# Fitting a nanobody to a bacterial nucleotidyl transferase domain

A surface rich in acids and amides is an awkward thing to grip. Water already satisfies those groups, so a binder has to replace the hydrogen bonds it displaces while covering whatever nonpolar surface is available. That is the problem posed by the helices and loops of this site, on a bacterial polymerase nucleotidyl transferase domain-containing protein.

The target sequence: MDIDFEMEIKSITAQIVQKYGPEKIILFGSAARGAVGPDSDADFLIIKSQTPYYGADRIRELSRLIDRDIPVDFLVYRPEEFEKRPQMGDPFLKAILKEGKVLYG

The starting nanobody: DVQLVESGGGLVQAGGSLRLSCAASGFTLSDYAMYWGRQAPGKGREWVSGIYKSEGNTAYASSVKGRFTISRDNAKNTLYLQMNNLKPEDTALYYCARKRGSSGGRYKPLYWGQGTQVTVSS

This is the structural model for those sequences.
Amino acid sequence: MDIDFEMEIKSITAQIVQKYGPEKIILFGSAARGAVGPDSDADFLIIKSQTPYYGADRIRELSRLIDRDIPVDFLVYRPEEFEKRPQMGDPFLKAILKEGKVLYG
Amino acid sequence: DVQLVESGGGLVQAGGSLRLSCAASGFTLSDYAMYWGRQAPGKGREWVSGIYKSEGNTAYASSVKGRFTISRDNAKNTLYLQMNNLKPEDTALYYCARKRGSSGGRYKPLYWGQGTQVTVSS
Repeated sequence: MDIDFEMEIKSITAQIVQKYGPEKIILFGSAARGAVGPDSDADFLIIKSQTPYYGADRIRELSRLIDRDIPVDFLVYRPEEFEKRPQMGDPFLKAILKEGKVLYG
Repeated sequence: DVQLVESGGGLVQAGGSLRLSCAASGFTLSDYAMYWGRQAPGKGREWVSGIYKSEGNTAYASSVKGRFTISRDNAKNTLYLQMNNLKPEDTALYYCARKRGSSGGRYKPLYWGQGTQVTVSS
């Protein structure tokens, strides 16, 4: 992974932990696989208990707290949503659990 | 041109304190997010702390949170890292960096200083 891109990931992770207060943060997608370039984005799965009901509201709440210089995608799940979906065979979440890098929690 | 010059490193006993400085020239420091990073011998570069454009907005690596404080003095165009309760594992070359910012969402490399050595004896 590009050292400067890794610094941005660390910065974003620390800001999420300290300003948003989640239970867990998982990096997934191309950044987790180490496939980074000038146009790379970073995909974060965030696990947090006390969140708005709708996913778009969760993302809006988080996004305004975080300073970042790269494109990011946030997914915010409650713990029960995160635990139930792999048991139900969700292929997207299974891929994240298999390939993802736990950054916090 | 953009220049970052770190100073304030040295040899200190475990439990001691140091304050690092990063003198910035060629830009207004408060217009950019700034980082401190470090590199111990034989190891990769590690992010230590960030200070961001909005007032009071800082963040720290878990290994230093509660012991280190990032700050800046805009009148002196200087970034600081106050390091308290130093431990041998804090031994590293410390350097500051300025973010280049994104243009249209594109990633760009950081500007790095040359570093200042911190050595913590047990």

Every structure and binding effect here is computed rather than measured. Residues are numbered sequentially along each chain, without an antibody numbering scheme. Each variant is built on the best design so far and compared with it.

## G105W/Y107K

What happens when the binder's CDR3 loop gains a tryptophan and trades a tyrosine for lysine? Predicted binding is reduced. Gly105 only grazes target Ile70 and Pro71, but Tyr107 lies against target Asp4, Phe5 and Ile70 and hydrogen-bonds to the backbones of Phe5 and Pro38. The variant cannot be placed reliably, and either mutation could be responsible.

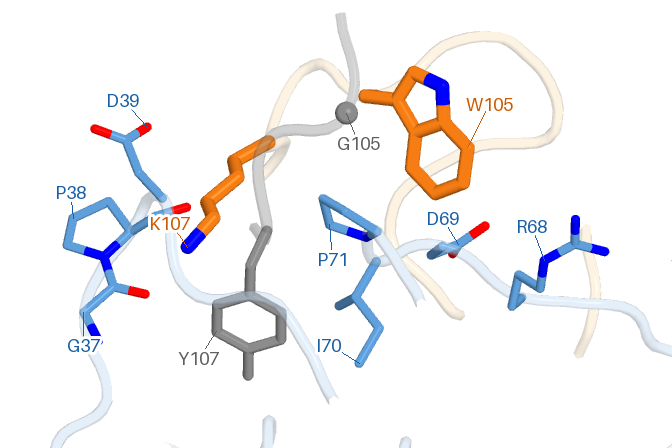
G105W/Y107K laid onto the earlier pose, with old side chains in gray, new ones in orange and target residues, including Pro38, Ile70 and Pro71, in blue. Only one of the repeated predictions is pictured each time, with dashes for its possible hydrogen bonds; some don't hold up in repeat predictions, and the text doesn't count them.

## K53F

Can phenylalanine replace Lys53 in the binder's CDR2? K53F ranks far lower. The lysine makes only marginal contact with target Asp67, and the variant's pose is uncertain. Losing a positive charge near an acid may matter, though so light a contact hardly explains so large a drop.

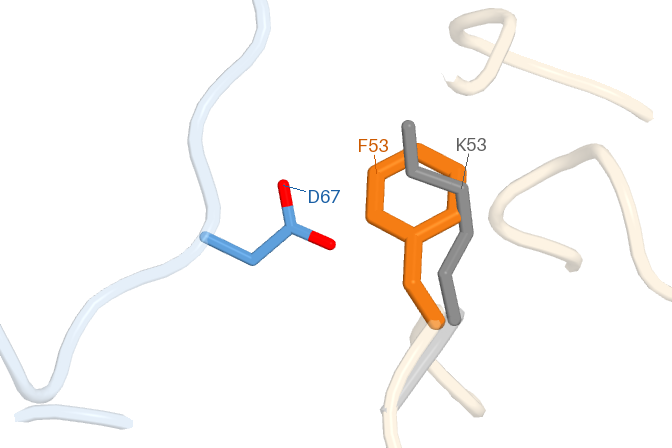
K53F beside target Asp67.

## Y107V

How does valine fare at binder position 107? Y107V is computed to be unfavorable. Where tyrosine reaches target Asp4, Phe5, Pro38 and Ile70, valine keeps no consistent contact. It is probably too short to fill that space, and it has no hydroxyl for hydrogen bonding.

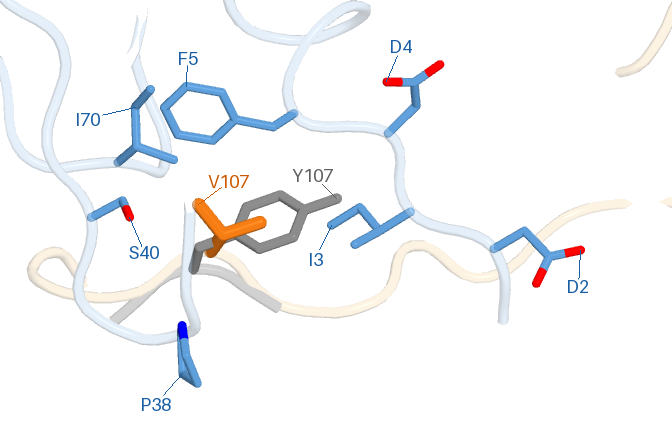
Y107V among target Asp4, Phe5, Pro38 and Ile70.

## Y52L/T58D

What about a leucine and an aspartate together in CDR2? Predicted binding is sharply reduced. Binder Tyr52 originally hydrogen-bonds to target Ser11 and rests against Gln15 and Asp67, while binder Thr58 skims target Gln18 and Lys19. Losing the tyrosine's contacts is a plausible cause, but the variant has no dependable pose and neither mutation is isolated.

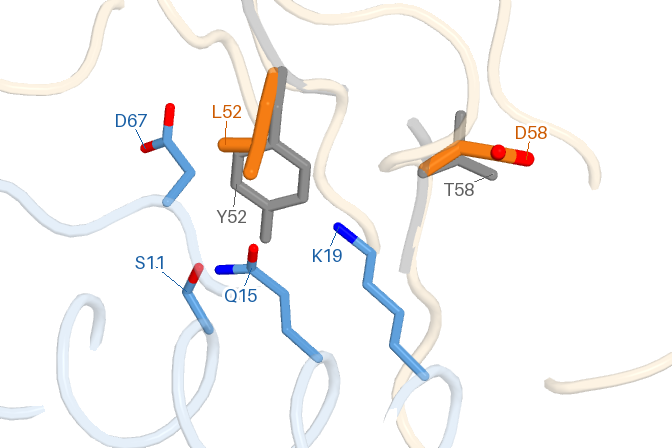
Y52L/T58D laid onto the earlier pose, with target Ser11, Gln15, Lys19 and Asp67.

## L110Y

Does tyrosine suit position 110 in the binder's CDR3? L110Y ranks lower. Leu110 sits against target Asp4 and hydrogen-bonds to it through its own backbone. Tyrosine keeps these interactions and adds a hydrogen bond to target Glu8, so the contacts alone do not explain the loss.

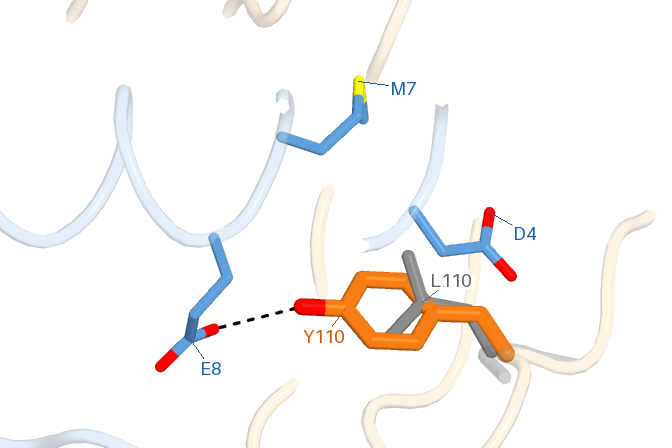
L110Y with target Asp4, Met7 and Glu8.

## A59N

Can the binder carry an amide at CDR2 position 59? A59N is computed to be strongly unfavorable. Alanine's methyl group nestles against Ala14 and Gln15 on a target helix, whereas the asparagine variant has no trustworthy placement. The fit may be too close for a larger, polar side chain.

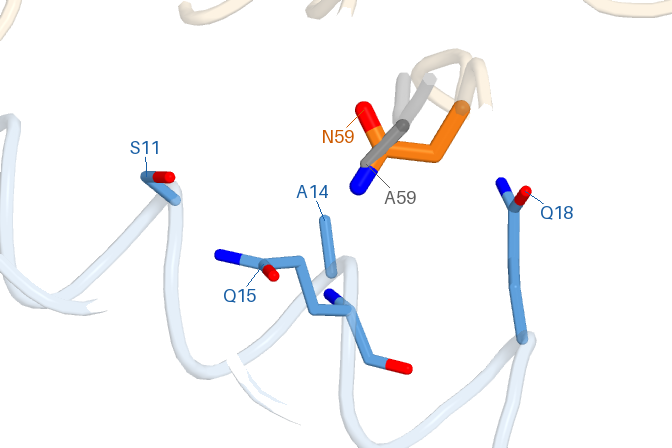
A59N facing target Ser11, Ala14, Gln15 and Gln18.

## Y52L/R106F

What if Y52L comes with a phenylalanine in CDR3? This variant ranks far lower. It removes both the tyrosine that bonds to target Ser11 and the arginine that forms a salt bridge with target Asp39. Neither nonpolar replacement can supply such interactions, although with the pose unresolved, the share of each mutation is unknown.

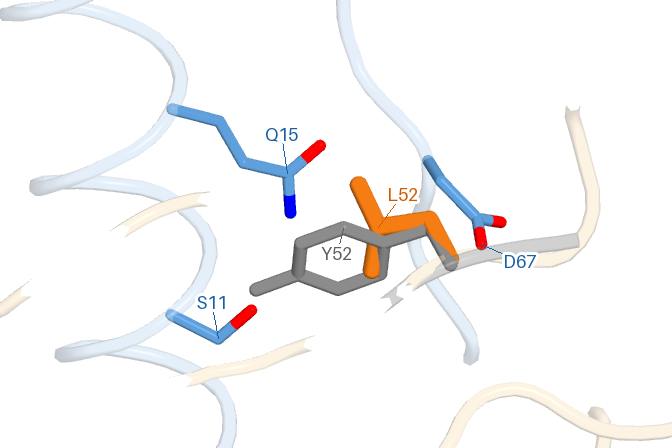
The Y52L mutation near target Ser11, Gln15 and Asp67.

## L110S

How does a small, polar serine compare with binder Leu110? L110S reduces predicted binding. Serine still meets target Asp4, but the backbone hydrogen bond disappears, as does the bond from binder Tyr35 to target Ser11. Leucine's bulk may help hold this region in position.

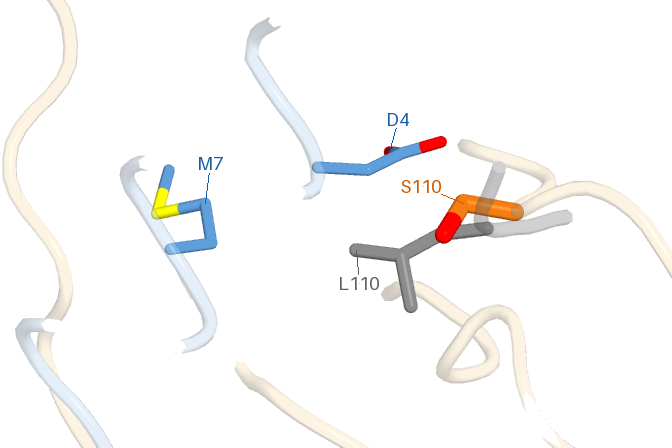
L110S beside target Asp4 and Met7.

## S102K/P109G

What do a lysine and a glycine do in CDR3? Predicted binding is improved, and S102K/P109G replaces the start as the best design so far. The contacts do not show why. Binder Ser102 brushes target Asp69, while Lys102 finds no lasting partner, and position 109 only grazes target Asp4 before and after. Positive charge near an acidic surface or a freer backbone could help, but neither mutation can be credited alone.

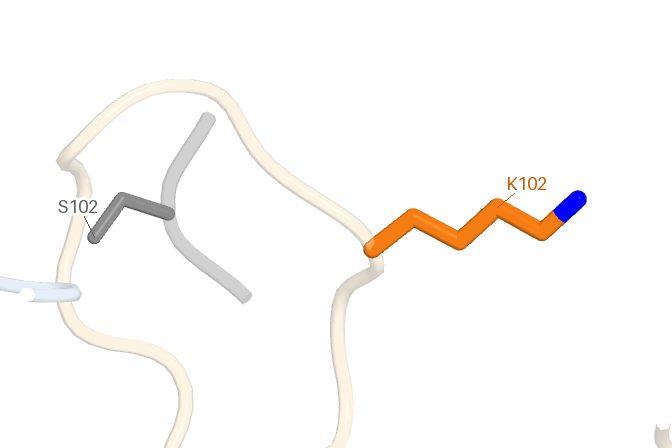
S102K with the old binder laid onto the new pose and no target residue close enough to draw.

## L110N

Can asparagine, similar in size to leucine, take binder position 110? L110N is computed to be unfavorable. In the best design so far, Leu110 touches target Met7 as well as Asp4. Asparagine keeps the Asp4 interactions but loses Met7, plausibly because an amide is a poor partner for methionine. Binder Tyr107 also loses a hydrogen bond to target Asp2.

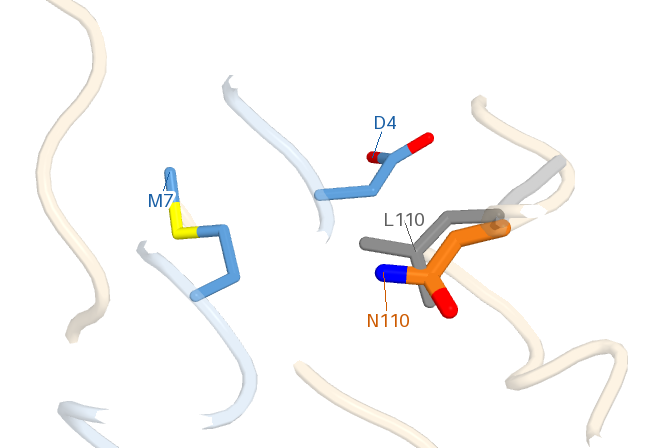
L110N beside target Asp4 and Met7.

## K99P

What follows when proline replaces Lys99 in the binder's CDR3? K99P ranks higher and is carried forward. Lysine forms a salt bridge with target Glu8 and leans on Asp69, whereas proline retains only the Asp69 contact. Binder Tyr35 loses its bond to target Ser11, but binder Ser103 gains hydrogen bonds to the backbone of target Arg68 and, through its own backbone, to Asp69. Proline's rigid ring may shape the loop well enough to outweigh the lost salt bridge.

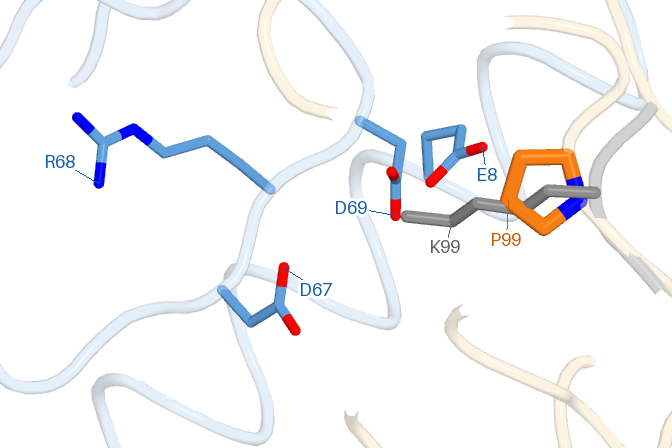
K99P with target Glu8, Asp67, Arg68 and Asp69.

## L110V

Is valine interchangeable with leucine at binder position 110? Predicted binding is reduced with L110V. Valine preserves the interactions with target Asp4 but no longer reaches Met7, and binder Ser103 loses its bonds to target Arg68 and Asp69. A backbone bond does form between binder Tyr107 and target Pro38. Side-chain length and shape seem to matter alongside nonpolar character.

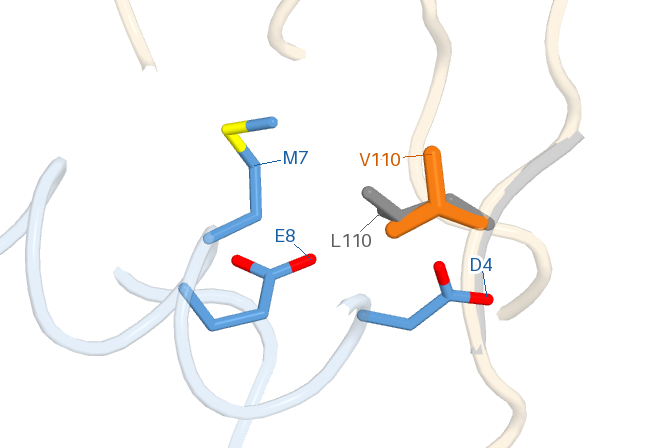
L110V with target Asp4, Met7 and Glu8.

## Y35R

How does arginine perform at position 35 in the binder's CDR1? Y35R ranks far lower. Tyrosine hydrogen-bonds to target Glu8 and lies against Glu8 and Ser11, while arginine forms salt bridges with Glu8 and Asp69. Elsewhere, binder Arg45 leaves target Met7, and the backbones of binder Thr58 and Ser103 lose their bonds to target Lys19 and Asp69, respectively. Accommodating the new charge pairs may disturb the wider fit.

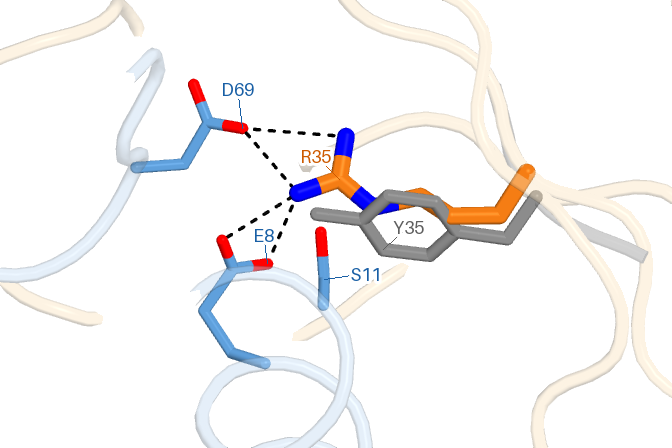
Y35R among target Glu8, Ser11 and Asp69.

## A33S

What does adding a hydroxyl to binder Ala33 do? A33S is computed to be favorable and joins the best design so far. Alanine scarcely reaches target Asp69, whereas serine hydrogen-bonds to it, as its CDR1 neighbor Tyr35 now does too. Binder Ser54 gains bonds to target Asp67, while backbone bonds from binder Lys53 to Asp67 and Ser103 to Asp69 disappear. A small donor appears to suit this acidic loop without crowding it.

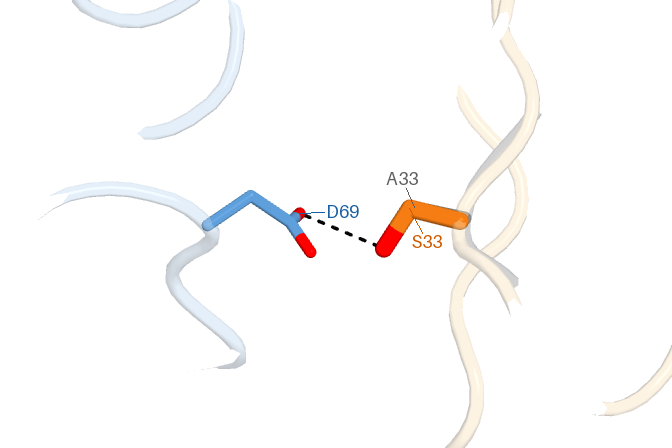
A33S beside target Asp69.

## G109E

Can glutamate stand in for the binder's Gly109? G109E greatly reduces predicted binding. Both residues make only glancing contact with target Asp4. Binder Tyr35 switches a hydrogen bond from target Asp69 to Ser11, and binder Thr58 and Ser103 lose their bonds to target Lys19 and Arg68. Repulsion from Asp4 or the loss of glycine's flexibility could underlie these shifts.

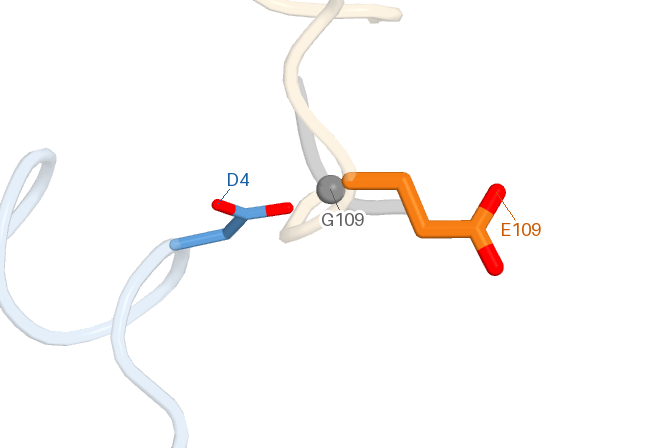
G109E near target Asp4.

## Y35N/Y52F

What happens when binder Tyr35 and Tyr52 change together? Y35N/Y52F is computed to be strongly unfavorable. Asn35 loses the hydrogen bonds to target Glu8 and Asp69 and merely skims Ser11. Phe52 still lies against target Ser11, Gln15 and Asp67 but lacks the hydroxyl that bonds to Ser11. Binder Ser103 also loses its bond to target Arg68. Contacts gained elsewhere apparently do not compensate, and the loss cannot be assigned to either mutation alone.

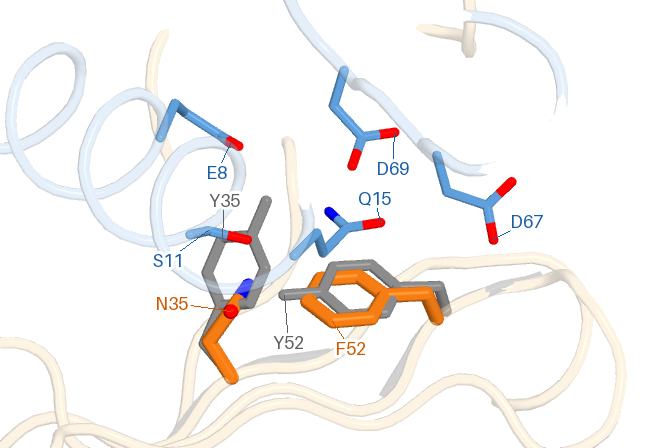
Y35N/Y52F with target Glu8, Ser11, Gln15, Asp67 and Asp69.

## L110R

Does a positive charge suit binder position 110? L110R ranks far lower. Arginine forms a salt bridge with target Asp4 but gives up leucine's backbone bond to it and the contact with Met7. New polar contacts appear, including a salt bridge from binder Arg100 to target Asp2, yet binder Arg45 loses target Met7, and the Tyr35 bond and Pro99 contact to target Asp69 vanish. The added charge pairs seem worth less than the fit they displace.

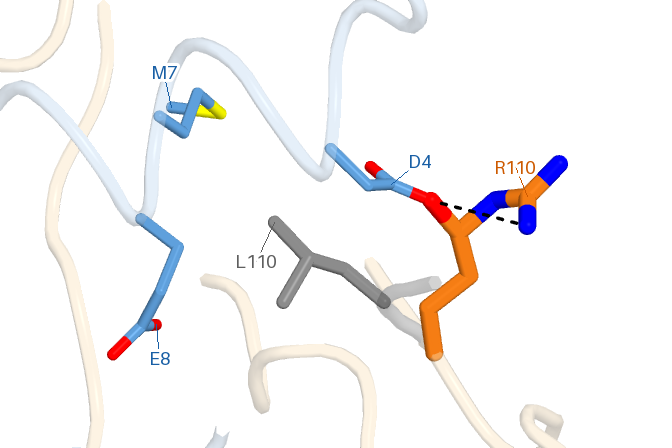
L110R with target Asp4, Met7 and Glu8.

## A33S/K99P/S102K/P109G together

The best design overall carries A33S/K99P/S102K/P109G. It ranks far higher than the start, and its interface is predicted with confidence.

Its sequence: DVQLVESGGGLVQAGGSLRLSCAASGFTLSDYSMYWGRQAPGKGREWVSGIYKSEGNTAYASSVKGRFTISRDNAKNTLYLQMNNLKPEDTALYYCARPRGKSGGRYKGLYWGQGTQVTVSS

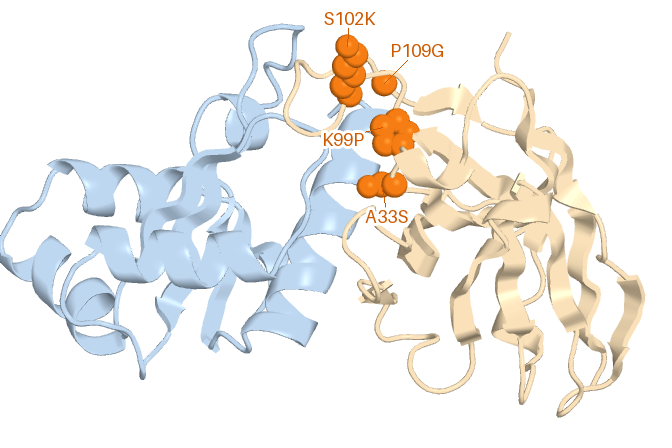
The final complex, with the target in pale blue, the binder in pale orange and side chains that differ from the start as orange spheres.

## What this target wants from a binder

Along the target's helical face, the predictions favor close packing. The binder's framework residues Arg45, Trp47 and Trp112 gather around target Met7, though none is varied here. Binder Leu110 joins them while bonding to target Asp4, and it outranks tyrosine, serine, asparagine, valine and arginine. Against target Ala14 and Gln15, a small alanine at binder position 59 is preferred to asparagine.

For the polar patches, the predictions favor well-placed hydroxyls: binder Ser33 at target Asp69, Tyr35 at target Glu8 and Asp69, and Tyr107 reaching target Asp2 and Phe5. Binder Tyr52 at target Ser11 and Arg106 at target Asp39 also look worth keeping, although they change only in paired mutations. Within CDR3, the favored combination is Pro99 with the Lys102 and Gly109 pair, perhaps because it shapes the loop.

The predictions argue against valine at binder position 107, phenylalanine at 53 and glutamate at 109. They also argue against answering every target acid with a positive charge: arginine at 35 or 110 makes new salt bridges yet ranks far lower. On this acidic surface, predicted binding is best served by polar contacts that leave the surrounding fit intact.